Researcher: The target is an NTF2-like protein from Aureobasidium, possibly a single domain: MTTSPSTHSFQDDQDFRRISWSWAKAYDTKDWALLRSICAPTVQWLYNSLNAQFVDKQMTIDEYVEEMSAMTGLGDPRLSTQHLLGAVVFEEVVFNGQCYIVGDWQAQASHRRILANGEVRVWDGFSYVRHYYARDVNHKWQLAGVQPHTVLISDGHPGLVLGKFD

The starting nanobody, numbered sequentially like the target, is: EVQLVESGGGLVQAGGSLRLSCVASGITISDRLLAWYRQPPGNERDWVATIFESEIDYADSVKGRFTVSRDNAKNTLYLQMNSLEPEDTATYYCWDVLARIWGQGTLVTVSS

Predicted structure:
Amino acid sequence: MTTSPSTHSFQDDQDFRRISWSWAKAYDTKDWALLRSICAPTVQWLYNSLNAQFVDKQMTIDEYVEEMSAMTGLGDPRLSTQHLLGAVVFEEVVFNGQCYIVGDWQAQASHRRILANGEVRVWDGFSYVRHYYARDVNHKWQLAGVQPHTVLISDGHPGLVLGKFD
Amino acid sequence: EVQLVESGGGLVQAGGSLRLSCVASGITISDRLLAWYRQPPGNERDWVATIFESEIDYADSVKGRFTVSRDNAKNTLYLQMNSLEPEDTATYYCWDVLARIWGQGTLVTVSS
Repeated sequence: MTTSPSTHSFQDDQDFRRISWSWAKAYDTKDWALLRSICAPTVQWLYNSLNAQFVDKQMTIDEYVEEMSAMTGLGDPRLSTQHLLGAVVFEEVVFNGQCYIVGDWQAQASHRRILANGEVRVWDGFSYVRHYYARDVNHKWQLAGVQPHTVLISDGHPGLVLGKFD
Repeated sequence: EVQLVESGGGLVQAGGSLRLSCVASGITISDRLLAWYRQPPGNERDWVATIFESEIDYADSVKGRFTVSRDNAKNTLYLQMNSLEPEDTATYYCWDVLARIWGQGTLVTVSS
């Protein structure tokens, strides 16, 4: 059943929390099957709001998983992460003519890369992340967008941890 | 729109040198996190070097032989490759790490 975007139930809120927990766990444990299982067929990757150097993209779920699982993404087992999600506010958002429920999460993304010589490189971001939720044809909630924003503190830099270093 | 265009590839004998260029448009290169990668024939892309502000990191296999530099006036990233070896044969790409945009690549062939 399709309802007004301004109404969502307590059970819907529990579904959103499960989806976003699964997103964080999938990233941090490199469980790409889990990531695929929670996502809509297309995902809005909206990183321009974090930093103007990012380019917003609409990806198929195949493209999204391929991008995140690559050695240039999070796929290298020597890159350890924790995406800690804190408090959240859920609200209705219209983006590109589509209605979503958005969870605006407090977030801390911690990154550690251990180099072959034992050096540890660090990149930590303290920010917020919006997760966009949309229903499929069977009224199942799915992750339809990820939008990190509002950097409060940044230690290190993504160039210290992303990519393949040997 | 952000675009990266590599050039300068070609055929060179072992021990020779080449300089690759990556010309950027739609961005100002001086404030970008950029990398060089290479893809040997039939293999995955391998990291070569990363530059951010004053920090440059090199893969161990190229350290001491390759040098990355920027020319902000020309909005161009360079890869100077010296003492080339047949194992350096690959298509070389520049990559804007945050935008996740690749150039088209330029082929370097090192003959023995």

Where does it sit?

Modeller: Across the target's Q53 to K57 stretch, E67, T72, R121 and the C-terminal segment from H157 onward. All structures and binding effects here are computed predictions, not experimental measurements.

Researcher: With the starting binder as the reference, is L33R/F52S harmful or helpful to the complex?

Modeller: Very harmful, by prediction. In the reference, CDR1's L33 rests on target P158 and G159, and CDR2's F52 on target H157. The mutant cannot be placed reliably. Losing two hydrophobic side chains may be why, but their effects are inseparable.

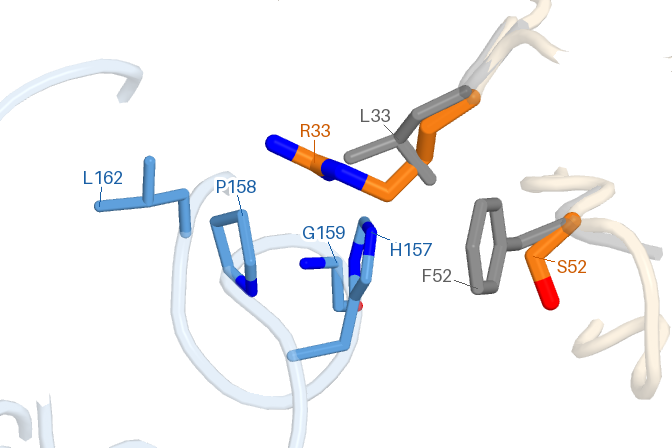
L33R/F52S by target H157, P158 and G159, with old side chains gray, new ones orange and target residues blue. Each close-up shows one of several predicted models, with close polar atoms joined by dashes; the discussion ignores those that don't recur across predictions.

Researcher: Up, down, or flat: binding after L98D?

Modeller: Predicted far down, with no dependable pose. CDR3's L98 nestles against target Q53, F54 and P158, where burying a carboxylate is probably costly.

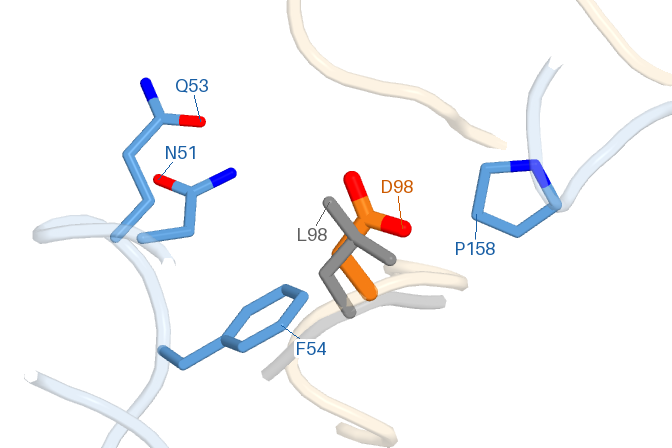
L98D near target Q53, F54 and P158.

Researcher: Is R32L something I'd regret ordering?

Modeller: Probably; predicted binding gets worse. Leucine still lies against target Q53 but cannot make the CDR1 arginine's hydrogen bond to its backbone. Binder D31 also loses its bond to Q53.

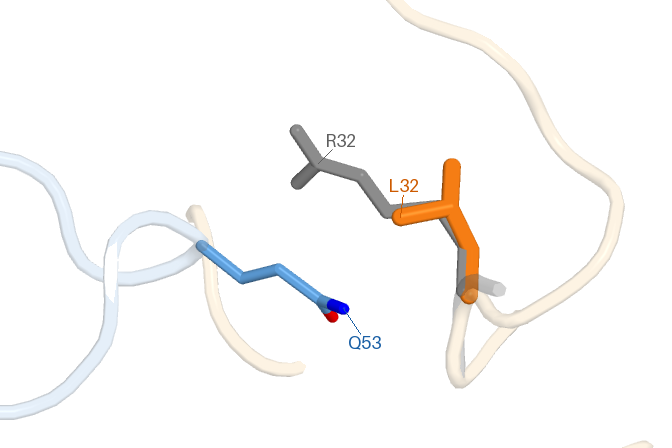
R32L beside target Q53.

Researcher: Does R32K/F52L bind better or worse than the reference?

Modeller: Far worse, as modelled. The mutations keep charge and hydrophobicity but reshape the side chains meeting target Q53 and H157. No trustworthy pose emerges to explain the drop.

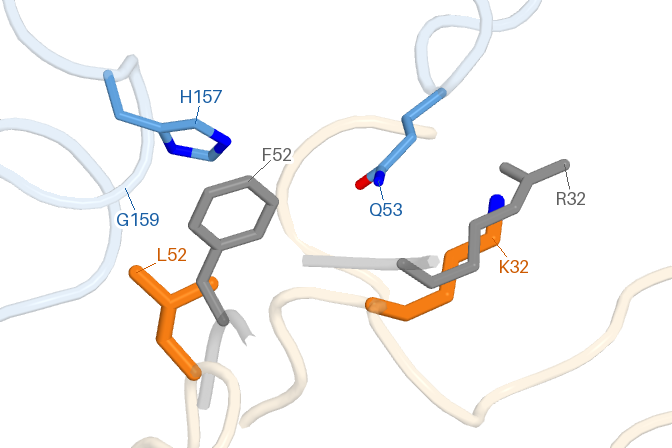
R32K/F52L near target Q53, H157 and G159.

Researcher: With A99W, would the complex be more or less stable?

Modeller: Much less stable in prediction, with no clear placement. This CDR3 alanine touches target V55 while its backbone bonds to target K57, and an indole may not fit there.

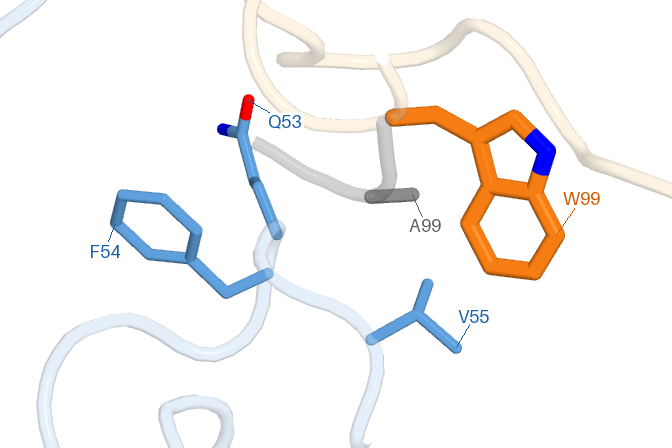
A99W by target Q53, F54 and V55.

Researcher: Is V97Y/A99L harmful or helpful?

Modeller: Neither; it is predicted to be roughly neutral. In CDR3, Y97 gains packing against target P158 and L162, while L99 gives up alanine's contacts. Gains and losses may cancel, and the reference stays.

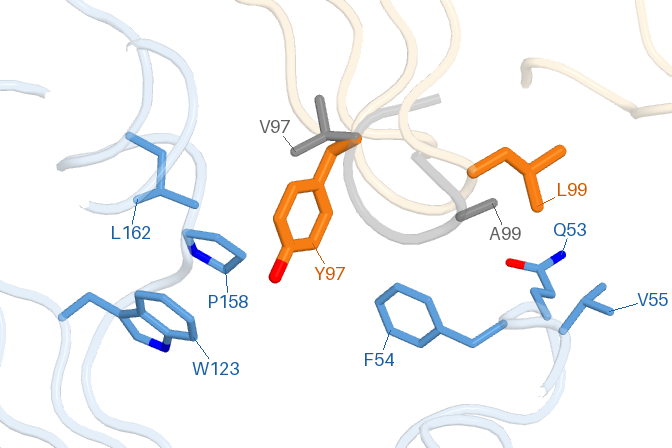
V97Y/A99L near target Q53, V55, P158 and L162.

Researcher: Up, down, or flat after T50N?

Modeller: Predicted binding is flat, so it is not kept. CDR2's threonine only grazes target G159 and F165, whereas asparagine's amide bonds to the backbone of target K164. Losing two CDR3 backbone bonds to target K57 may offset that.

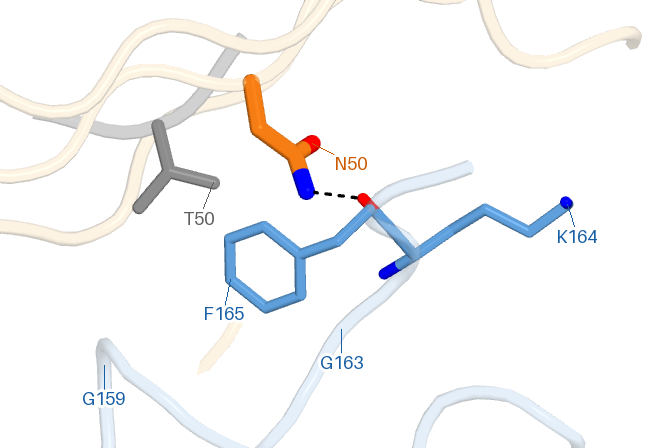
T50N by target G159, K164 and F165.

Researcher: Would I regret ordering D31S/A99P?

Modeller: Probably; computed binding weakens. Binder position 31 loses its backbone bond to target Q53, and positions 99 and 100 lose theirs to target K57. Proline's rigid backbone may contribute, though it is not tested alone.

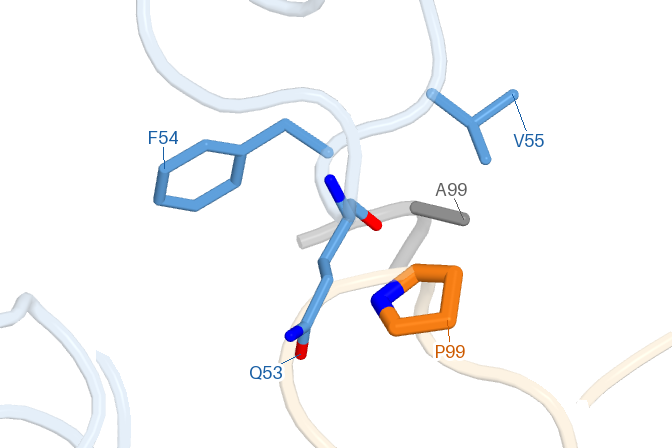
A99P near target Q53, F54 and V55.

Researcher: Tell me whether T50R/L98V leaves binding better or worse.

Modeller: Worse, by prediction. Valine keeps leucine's packing partners. Arginine reaches target F165 and the G159 backbone but brings positive charge near target R121. That repulsion could matter, as could lost bonds to target Q53 and K57.

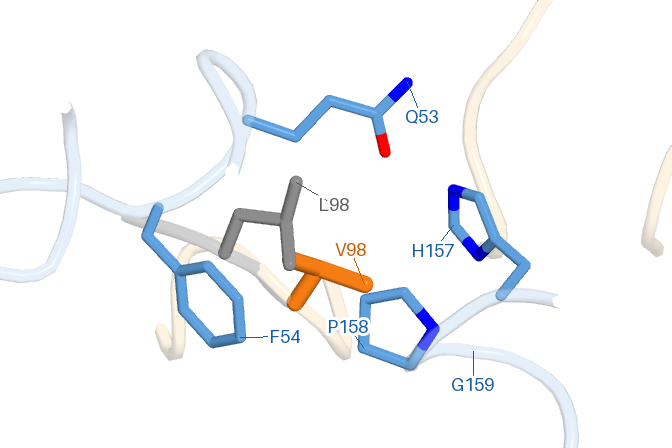
L98V by target Q53, F54 and P158.

Researcher: Would R32S make the complex more or less stable?

Modeller: Less stable, as computed. Serine scarcely reaches target Q53. Like leucine, it loses arginine's bond to that backbone, suggesting this position needs both reach and a hydrogen-bond donor.

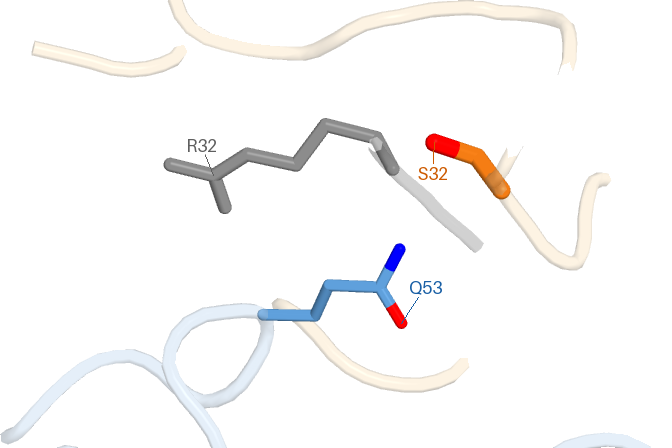
R32S beside target Q53.

Researcher: Is D31Y/F52L harmful or helpful?

Modeller: Harmful, in prediction. Binder L52 adds target G159 and L160 to its H157 contact, but Y31 loses the backbone bond to target Q53, and binder Y37 and W95 leave target T72. Neither mutation can be blamed alone.

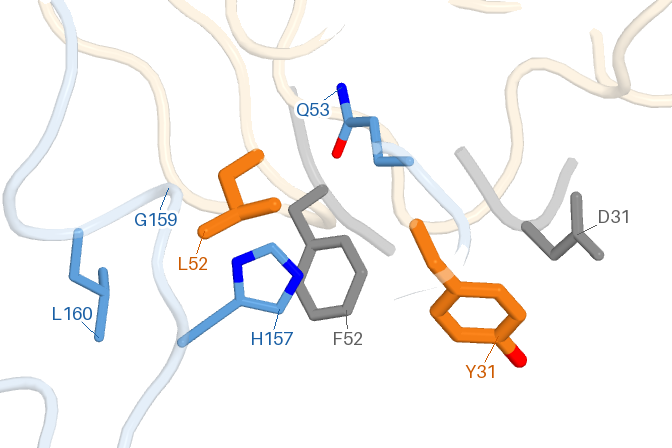
D31Y/F52L near target Q53, H157, G159 and L160.

Researcher: Binding after F52Y: up, down, or flat?

Modeller: Predicted up, making this the reference. The ring stays against target H157, binder E55 gains a hydrogen bond to that histidine, and binder W95 meets target G163, though some other contacts go. Keeping an aromatic ring may help; the hydroxyl has no evident partner.

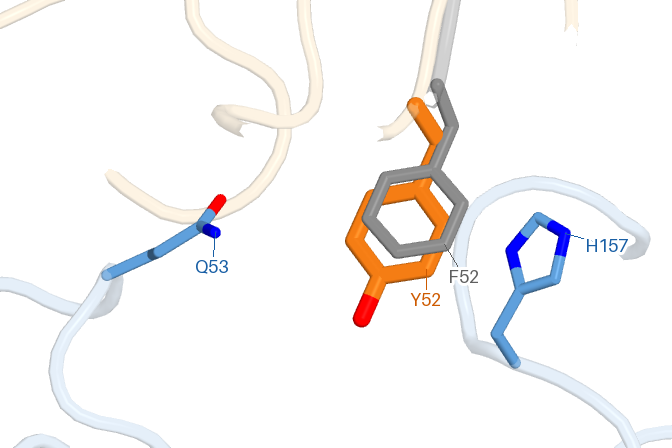
F52Y by target Q53 and H157.

Researcher: Would I regret adding E55Y?

Modeller: Probably; expected binding falls. This CDR2 residue trades its bond to target H157 for packing against target R121 and L160. The binder shifts, and its framework Y37 loses hold of target K164.

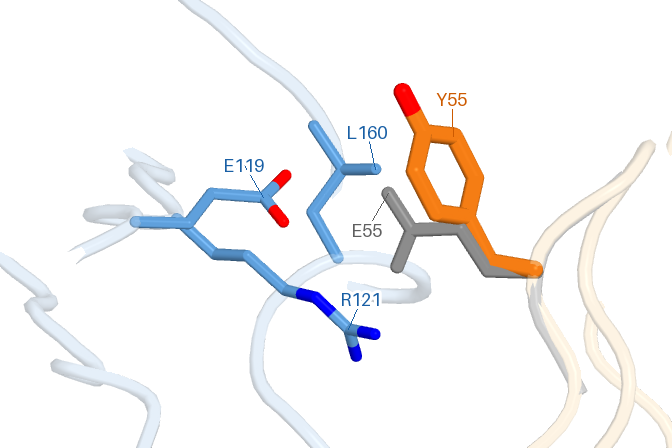
E55Y near target E119, R121 and L160.

Researcher: On the F52Y reference, is R32L better or worse?

Modeller: Predicted binding is worse again. The hydrogen bonds from binder R32 and D31 to target Q53 disappear, and a new one from binder D96 apparently fails to compensate.

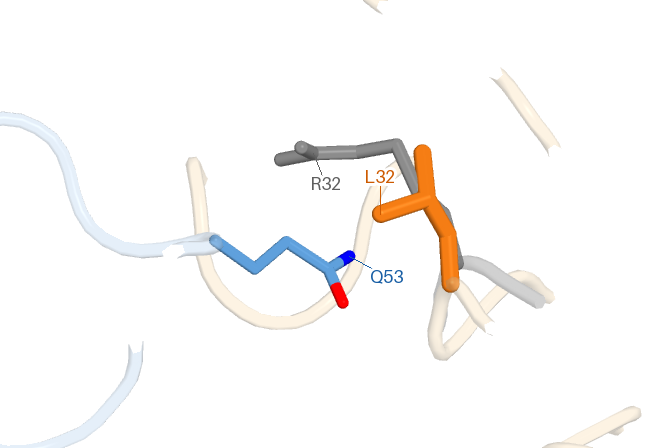
R32L next to target Q53.

Researcher: If L33F/E53R went in, would the complex be more or less stable?

Modeller: More stable by prediction, and both join F52Y in the reference. Binder L33 touches target P158 and G159, with a backbone bond to Q53; the larger phenylalanine instead spans target H157, G159, L160 and F165. Framework W47 also gains target K164 and D166. Binder position 53, in CDR2, has no steady contact either way, so the ring is the likelier cause, but it is not isolated.

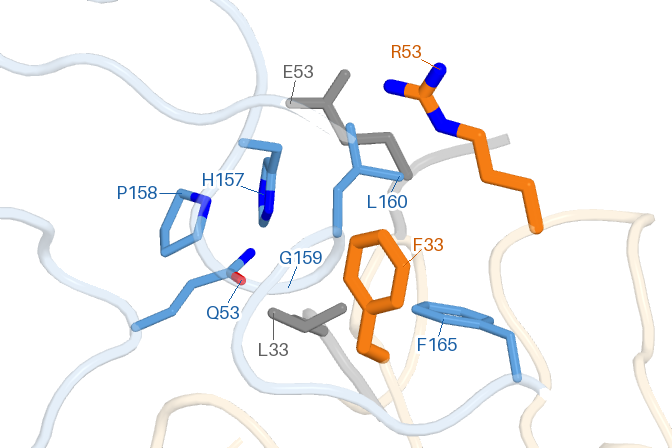
L33F/E53R with target H157, G159, L160 and F165.

Researcher: Is E55Y harmful or helpful on this background?

Modeller: Very harmful, as modelled. The glutamate now has no lasting contact, and tyrosine gains a bond to target R121. Yet binder F33 and D57 come off target F165, and binder T50 loses its bond to target K164, so the cost seems indirect.

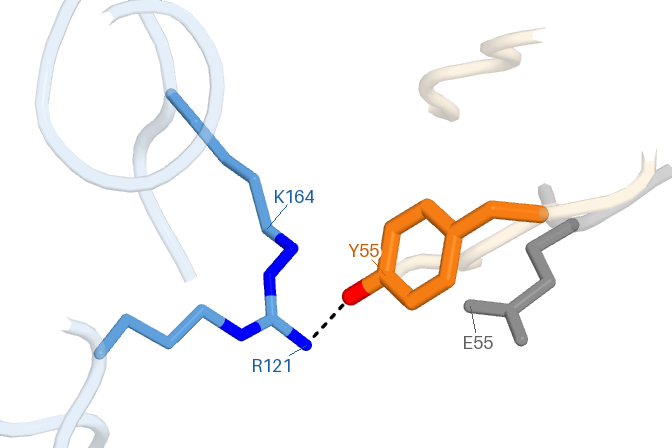
E55Y by target R121 and K164.

Researcher: Up, down, or flat after D57Y?

Modeller: Predicted binding is up, and the mutation is kept. CDR2's aspartate already touches target F165. Tyrosine retains that contact and adds a hydrogen bond to target R121; a ring with a polar tip plausibly suits both neighbours.

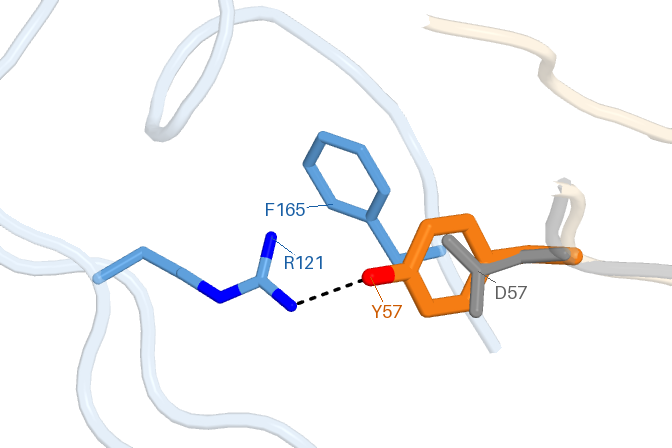
D57Y near target R121 and F165.

Researcher: Which design is best overall?

Modeller: L33F/F52Y/E53R/D57Y, predicted to be far better than the start, with a confidently modelled interface: EVQLVESGGGLVQAGGSLRLSCVASGITISDRFLAWYRQPPGNERDWVATIYRSEIYYADSVKGRFTVSRDNAKNTLYLQMNSLEPEDTATYYCWDVLARIWGQGTLVTVSS

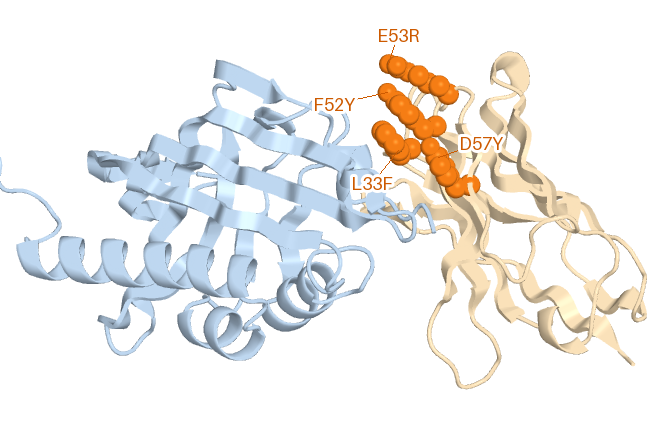
The final complex, with the target pale blue, the binder pale orange and side chains changed from the start as orange spheres.

Researcher: What does this target want from a binder?

Modeller: The predictions favor aromatics against the target's C-terminal segment, with binder F33, W47 and Y57 gathered around target F165. They also favor tyrosine at binder position 52, although it is not a main contact in the final model.

Around target Q53, they favor the binder's long donor R32, hydrophobic L98, and backbone bonds from D31 and small A99. Binder R100 forms a salt bridge with target E67, and binder Y37, W95 and W102 surround target T72, though no mutant tests these.

In the binder, the predictions argue against charge at 98, tryptophan at 99, leucine or serine at 32, and tyrosine at 55, whose new contacts come with losses elsewhere.